Target, a YybH family protein: MIAKGMNYVFGLALLAISTTATVQAEENKALYNFVHDNNQAIAKAILEGDADFLSSGYTDDSYLMAPDTPLLRGPAGAHGYWQAVIDSKPAEVKLVTTEVHESGDLAYGTGTLAVTAQDGKVYNSNYVLVFKKIGSEWRLHLDIWTPTPASGK

Starting design, a 94-residue minibinder: GDFDFLEMTPEDMKEFVEEMEEDGEDFGAEEFREEMEKAAGGDLDPDELQELLKAMKVFFKQPKENSDPEELREFFERFLEQFKQLIRTMREEQ

Predicted structure:
């Protein structure tokens, strides 16, 4: 019966598609949750004034490139940068994780950053992060962000 | 292409951004990667560069459809100048 043979082929294709999609969705969800949680911890550390926590998240040879700022290297550069941000006493910091991708011992994340100053002005940026797996931990290796286009608010 | 990435002008960048808008999400990514690897000039970690390039491709898709084209070009130009500085630094530290 032709219908019987088609059911076997269709069923195998469905199983393969479903199994592959389920595994990929679970792996992507785990990385997304990690990056999301890491971003929430960053936002909290900025508001609480914990520059040591912020700097400890970077690799020893990291690159940090804020808008209109010279490139900064390593945890010491990150510490100085984030301490200056902390000293500005932002009222709110919001990091949104849009997309993540993992490839071996490297991963990337993209999304948005909104910093609300004490006067209520909001500074919006798009960010790109590259993480490097060091031992069992993801450490921030490339950290770059650029002001969001004004019309794309 | 056969352009020199580190010598691109803002006008060259505007042209690339316009081509990206016309071609959609896959515009120029492979050519861009190849030119940046050439500009880096050697022992740069190609895997780190490749992950950054993948993230940039996603990053360039984030502006909403209603973004003003000139503001979009300005956004791209700012980010590309940051990226050029990164590549120059990586090259000098080889």
């Amino acid at each position: 019966m032709i219908a019987k043979g088609m059911n076997y082929v269709f069923g195998l294709a469905l199983l393969a598609i479903s199994t592959t999609a389920t595994v990929q969705a679970e792996e992507n969800k785990a990385l997304y949750n990690f990056v999301h949680d890491n971003n929430q911890a960053i936002a909290k550390a900025i508001l609480e004034g914990d520059a040591d926590f912020l700097s400890s998240g970077y690799t020893d040879d990291s690159y940090l490139m804020a808008p209109d700022t010279p490139l900064l290297r390593g945890p010491a550069g990150a510490h100085g940068y984030w301490q200056a941000v902390i000293d500005s006493k932002p009222a709110e910091v919001k990091l949104v994780t849009t997309e993540v991708h993992e490839s071996g011992d490297l991963a990337y994340g993209t999304g948005t950053l909104a910093v609300t100053a004490q006067d209520g002005k909001v500074y919006n940026s798009n960010y790109v992060l590259v993480f490097k797996k060091i031992g069992s931990e993801w450490r921030l290796h490339l950290d770059i962000w650029t002001p969001t286009p004004a019309s794309g608010k | 292409g056969d352009f020199d990435f580190l010598e691109m002008t803002p006008e060259d960048m505007k042209e690339f951004v316009e081509e990206m808008e016309e071609d959609g999400e896959d515009f120029g990514a492979e050519e861009f990667r190849e030119e940046m690897e050439k500009a880096a000039g050697g022992d740069l970690d190609p895997d780190e560069l490749q992950e950054l390039l993948k993230a940039m491709k996603v990053f360039f898709k984030q502006p909403k459809e209603n973004s003003d084209p000139e503001e979009l070009r300005e956004f791209f130009e700012r980010f590309l100048e940051q990226f050029k500085q990164l590549i120059r630094t990586m090259r000098e530290e080889q």

The site lies mostly on the target's strands, where hydrophobic side chains (Y63, M65, L106, Y108, V128, L142) mix with polar ones (E99, N126, K132, T146). Loops around the target's L71 and P149 complete it. The binder meets this surface with helices 3 and 4.

All structures and outcomes here are computed predictions about the interface, not measurements. Each step changes binder residues in the current lead, the best design so far.

## Step 1: positions 58 and 59

Q: On helix 3, V58 rests against target E99, Y108 and T110, and F59 against target N126, Y127 and V128. Judge V58->Y with F59->H: does predicted binding drop?

A: Yes, it drops. The variant has no reliable pose, so its contacts are unknown. Polar histidine may cover the target's V128 poorly, but either change could be responsible.

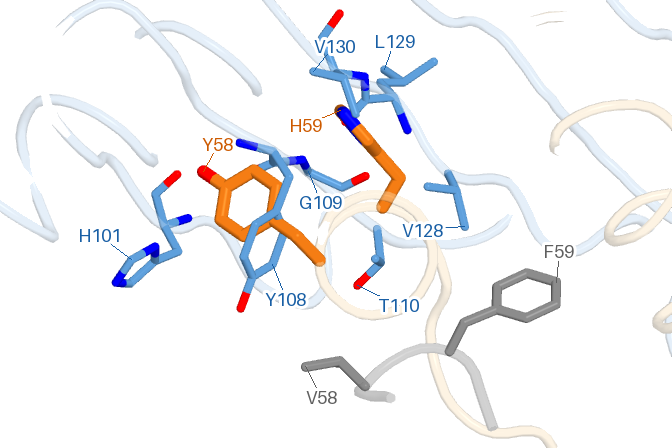
V58->Y and F59->H overlaid on the earlier pose near target Y108, T110 and V128, with old side chains gray, new ones orange and target residues blue. Each close-up shows one of several predicted models, with close polar atoms joined by dashes; only those that persist from model to model count as bonds in the text.

## Step 2: positions 58 and 75

Q: V58 touches target E99, Y108 and T110, while F75 on helix 4 lies against target N126, T146, P147 and P149. Is V58->L with F75->R neutral for binding?

A: No, it's predicted to be detrimental, and the binder cannot be placed with confidence. A flexible, charged arginine may be a poor substitute for a flat ring, though its effect isn't isolated.

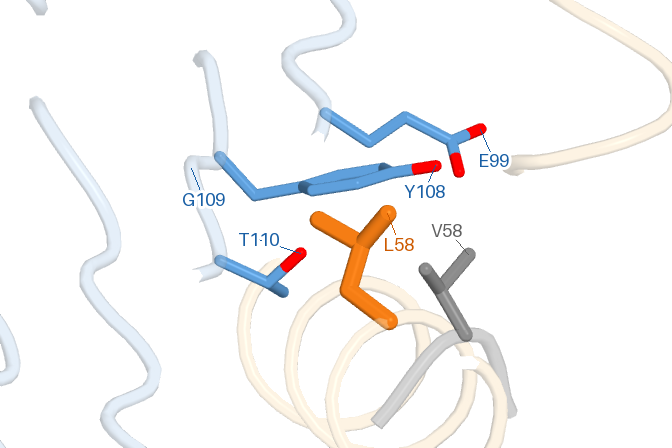
V58->L overlaid on the earlier pose near target E99, Y108 and T110.

## Step 3: positions 59 and 79

Q: F59 covers target N126 through V128, and F79 on helix 4 meets target I144 and T146. Does F59->Y with F79->W hold the target more firmly than the current lead does?

A: No, less firmly in the prediction, with no dependable pose. Both changes keep an aromatic ring but add bulk, so space may be tight.

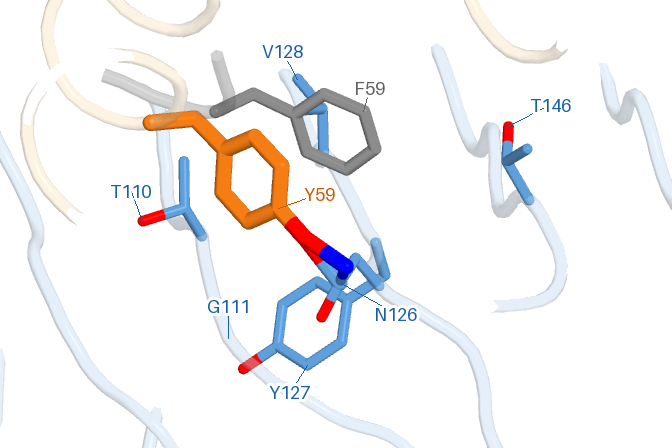
F59->Y beside target T110, N126 and V128.

## Step 4: positions 47 and 86

Q: D47 on helix 3 only grazes target L106, whereas L86 on helix 4 nestles among target Y63, M65, L71 and L142. Judge D47->E with L86->Y: does modelled binding drop?

A: Yes, it drops, and the starting design remains the current lead. The pose is uncertain, but tyrosine may be too large or polar for that hydrophobic cluster.

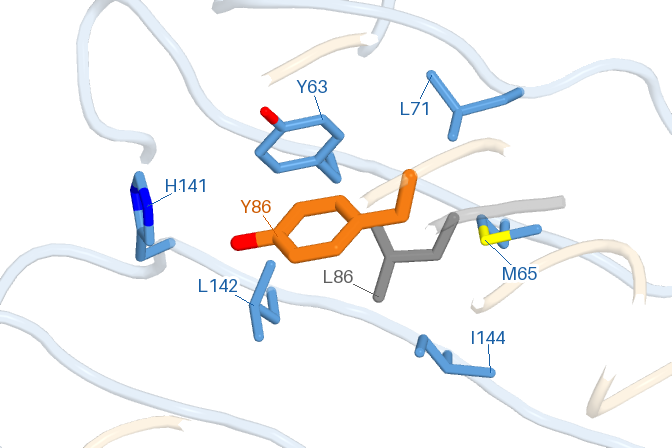
L86->Y overlaid on the earlier pose among target Y63, M65, L71 and L142.

## Step 5: positions 43 and 78

Q: The binder's loop residue D43 has no lasting target contact, and R78 on helix 4 leans on target T146. Is D43->N with R78->T neutral?

A: No, it's predicted to be beneficial, and both changes carry forward. N43 stays off the target and T78 still meets target T146. The binder even loses F75's contact with target P147 and E93's hydrogen bond to target Y63, so the contacts don't explain the gain.

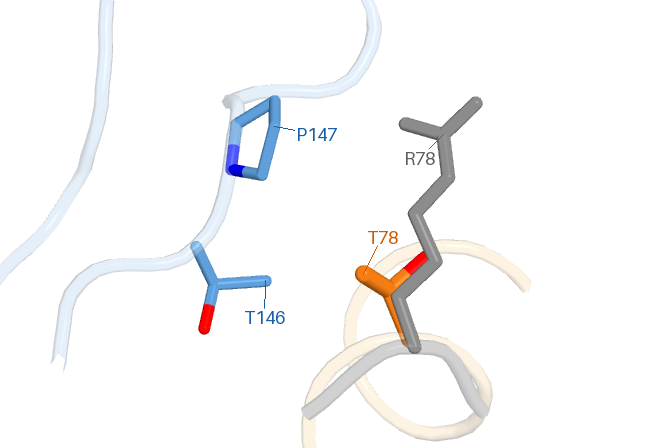
R78->T beside target T146 and P147.

## Step 6: positions 51 and 58

Q: On helix 3, E51 now lies over target L106, A107 and Y108, and V58 touches target E99 and Y108. Does E51->I with V58->R leave the target more firmly bound?

A: Yes, more firmly by prediction, and both join the current lead. I51 covers the same patch, which probably suits a hydrophobic side chain better than a charged one. R58 keeps valine's neighbours and adds a salt bridge to target E99. Either or both could supply the gain.

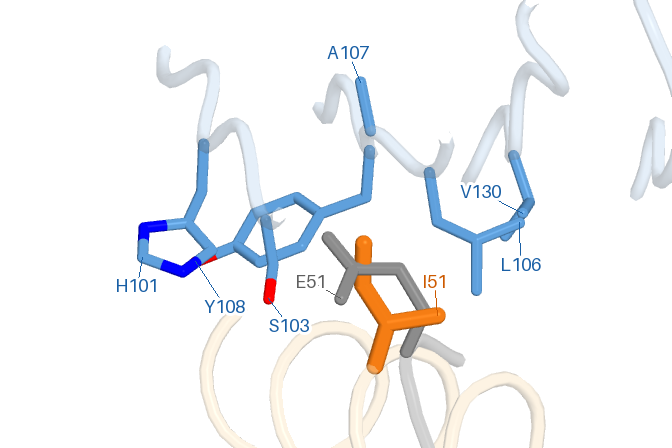
E51->I against target L106, A107 and Y108.

## Step 7: positions 5, 63, 66 and 67

Q: The binder's F5, in a loop, has no regular target contact. Late in helix 3, P63 rests on target P149 and N66 skims target G152, while S67 in the next loop brushes target P149. Judge F5->Y, P63->A, N66->Q and S67->L together: does computed binding drop?

A: No, it climbs, and all four are kept. Q66 hydrogen-bonds to target N126, replacing the binder's Q62 in that role, and L67 settles against target T148 and P149. A63 only grazes target N126, and Y5 stays clear. Glutamine's longer reach and leucine's larger nonpolar surface are plausible contributors.

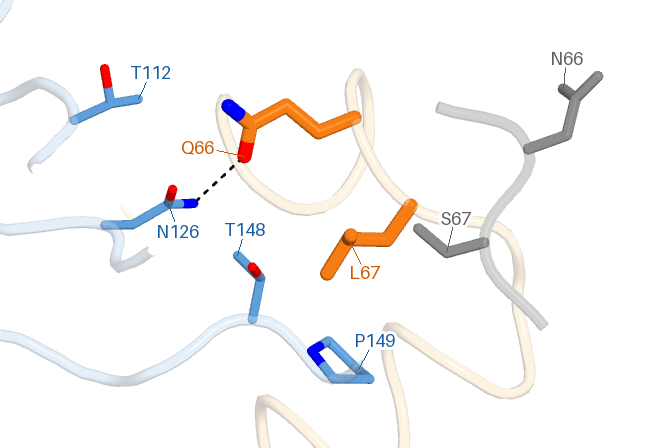
S67->L and N66->Q near target N126, T148 and P149.

## Step 8: positions 74 and 75

Q: On helix 4, E74 touches target P149, and F75 spans target N126 and T146 through T148. Is E74->Y with F75->I neutral?

A: No, it's predicted to be strongly detrimental. Y74 meets target P147 and P149, while I75 touches only target T148 and P149. The binder's Q66 also loses its hydrogen bond to target N126. Short, branched isoleucine may be unable to span strand and loop as the ring does, although tyrosine could share the blame.

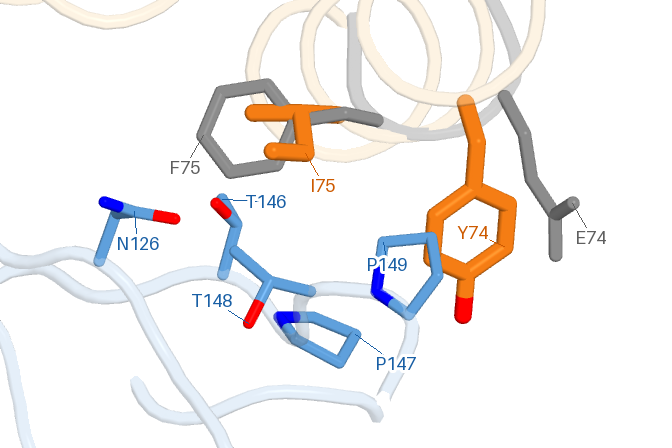
F75->I and E74->Y near target N126, T146, P147 and P149.

## Step 9: positions 58 and 75

Q: R58 forms a salt bridge with target E99, and F75 sits against target N126 and T146 through T148. Does R58->S with F75->H grip more firmly than the current lead?

A: No, about as firmly in the model, so neither is adopted. S58 hydrogen-bonds to target E99 and T110. H75 keeps much of the ring's packing and hydrogen-bonds to the target's N126 and P147 backbone. These bonds may offset what is lost, or one change may mask the other's cost.

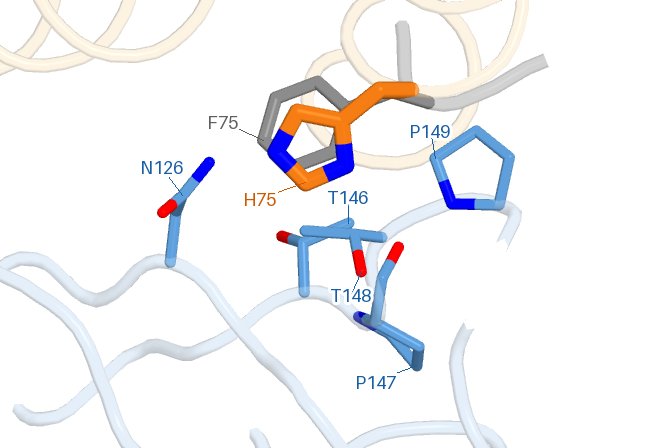
F75->H beside target N126, T146 and P147.

## Step 10: positions 54, 55, 59 and 79

Q: K54 lightly touches target H101 and Y108, and A55 sits against target Y108. F59 covers target N126 through V128, and F79 meets target T146. Judge K54->E, A55->S, F59->W and F79->Y: does predicted binding drop?

A: Yes, it drops sharply, and no trustworthy pose emerges. Extra bulk at 59 or polarity at 55 and 79 could spoil close packing, but the four changes can't be separated.

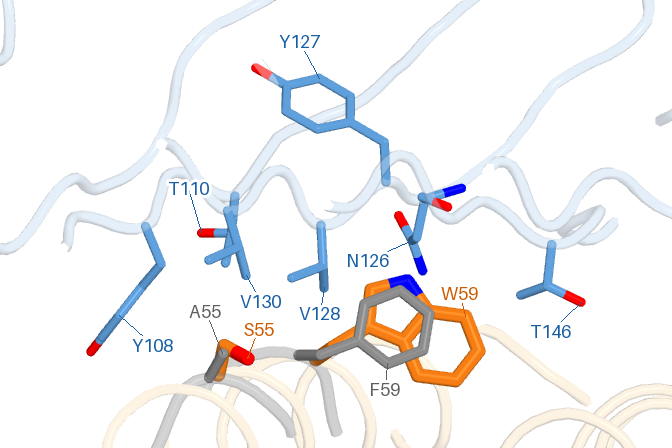
F59->W and A55->S near target Y108, N126 and V128.

## Step 11: positions 16 and 50

Q: Neither F16 on helix 1 nor Q50 on helix 3 consistently touches the target. Is F16->L with Q50->D neutral?

A: No, it's computed to be beneficial, and both enter the current lead. Neither new residue engages the target. Elsewhere, T89 gains contact with target Y63, while M56 loses target V128 and F75 loses target P147. These shifts offer no clear explanation, and the effect may be indirect.

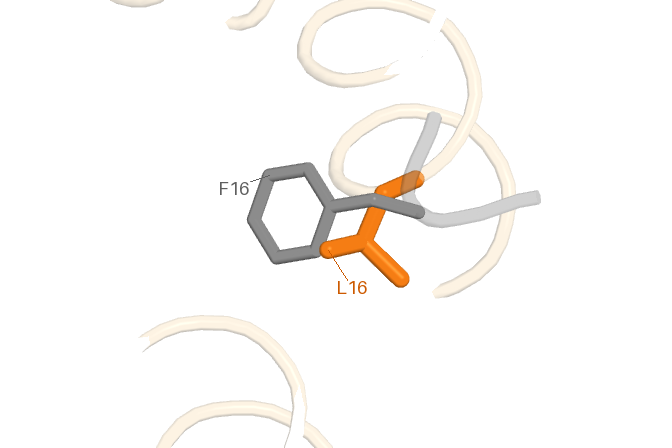
F16->L, with no target residue close enough to draw.

## Step 12: positions 56 and 93

Q: M56 on helix 3 and E93 in the binder's tail now lack stable target contacts. Does M56->L with E93->L leave the target more firmly bound?

A: No, less firmly, the prediction says. L56 only brushes target V128, and L93 skims target Y63 and R73. Meanwhile K54 loses its packing against target Y108, as does Q85 against target M65 and L71. The faint new contacts probably don't repay those losses.

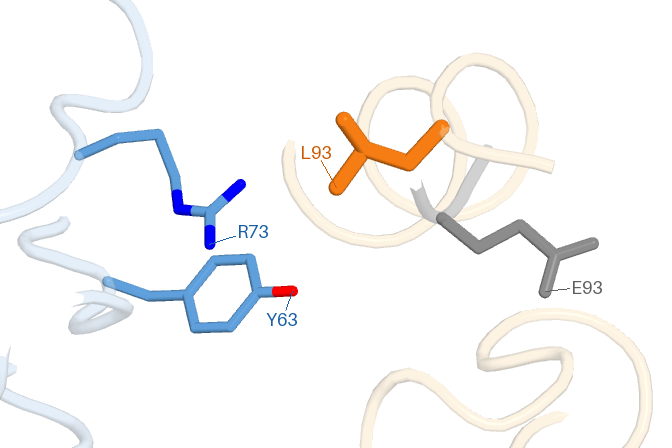
E93->L near target Y63 and R73.

## Step 13: positions 75 and 89

Q: On helix 4, F75 contacts target N126, T146 and T148, and T89 contacts target Y63 and L71. Judge F75->H with T89->V: does expected binding drop?

A: Yes, it drops. H75 keeps those neighbours and again hydrogen-bonds to the target's N126 and P147 backbone. However, V89 retains only target L71, and the binder's L67 loses target T148. Lost packing may outweigh the new bonds.

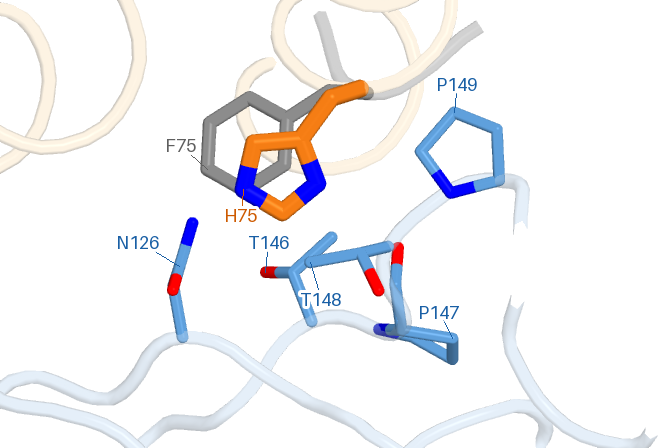
F75->H among target N126, T146, P147 and T148.

## Step 14: positions 4 and 75

Q: D4, in the binder's opening loop, makes no steady contact, and F75 still rests on target N126, T146 and T148. Is D4->S with F75->H neutral?

A: No, it's detrimental in the model. H75 makes the same hydrogen bonds, and helix 4 trades several contacts, losing Q82's bond to the target's M65 backbone. With position 4 off the interface, histidine is the likelier cause: its bonds may not repay the cost of pulling a polar ring out of water.

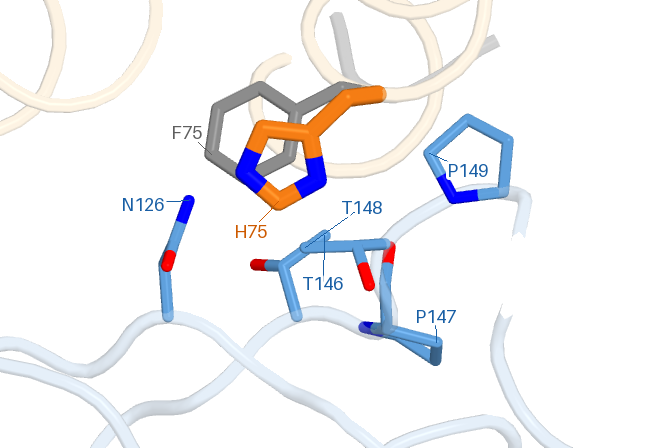
F75->H next to target N126 and T146 through P149.

## Step 15: positions 48, 59, 71 and 75

Q: E48 on helix 3 touches target L106, forms a salt bridge with target K132 and hydrogen-bonds to target H141. F59 and F75 both meet target N126, and E71 touches target P149. Do E48->F, F59->L, E71->M and F75->M give a firmer hold?

A: No, the predicted hold is far weaker, and the pose changes. F48 lies along the target's H101 to S103 and L106 to Y108. L59 still covers target N126 through V128, but M71 moves to target D68, and M75 to target M65, A66 and I144. Removing a charged anchor and two rings may erase what sets the binder's orientation.

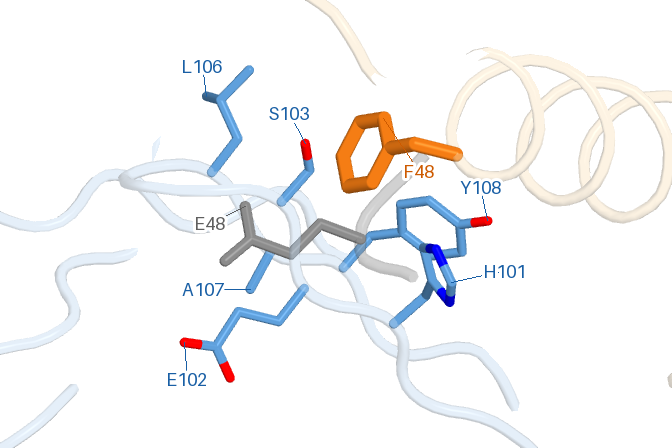
E48->F near target H101, L106 and Y108, with the old binder overlaid on the variant's pose.

## Step 16: positions 48, 62, 63 and 86

Q: E48 pairs with target K132 and H141, and Q62 hydrogen-bonds to the target's T98 and G111 backbone. A63 grazes target N126, and L86 rests on target Y63 and L71. Judge E48->D, Q62->R, A63->E and L86->V: does predicted binding drop?

A: Yes, steeply, leaving no credible pose. The shorter side chains at 48 and 86 may fall short of their partners, and the new charges may fit poorly.

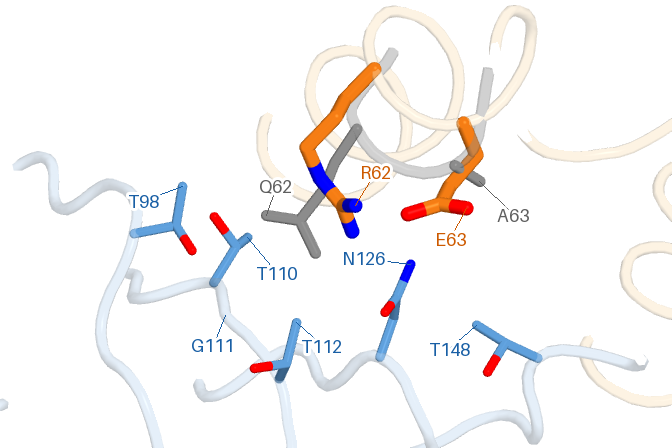
Q62->R and A63->E overlaid on the earlier pose near target T98, G111 and N126.

## What this target wants

The best design comes from step 11 and is predicted to bind far better than the start, with a confidently modelled interface. It carries F5->Y, F16->L, D43->N, Q50->D, E51->I, V58->R, P63->A, N66->Q, S67->L and R78->T.

Final design: GDFDYLEMTPEDMKELVEEMEEDGEDFGAEEFREEMEKAAGGNLDPDELDILLKAMKRFFKQAKEQLDPEELREFFETFLEQFKQLIRTMREEQ

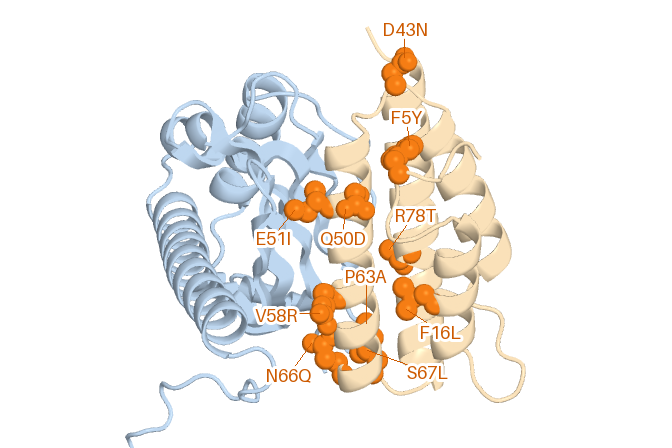
The final complex, with the target pale blue, the binder pale orange and side chains that differ from the start as orange spheres.

Along helix 3, the predictions favor hydrophobic side chains over the target's L106, Y108 and V128: isoleucine at 51, alanine at 55 and phenylalanine at 59. Around them they favor polar partners, with E48 facing target K132, arginine or perhaps serine at 58 facing target E99, and glutamines at 62 and 66 reaching target T98 and N126.

Further along, they favor leucine at 67 against the target's P149 loop, phenylalanine at 75, and leucine at 86 against target Y63 and L71. The binder's Q82 hydrogen-bonds to the target's backbone and T146, though no step tests it.

The predictions argue against replacing the rings at 59 and 75, resizing L86 or disturbing E48's salt bridge. Because every step combines changes, these preferences are inferred from patterns across variants.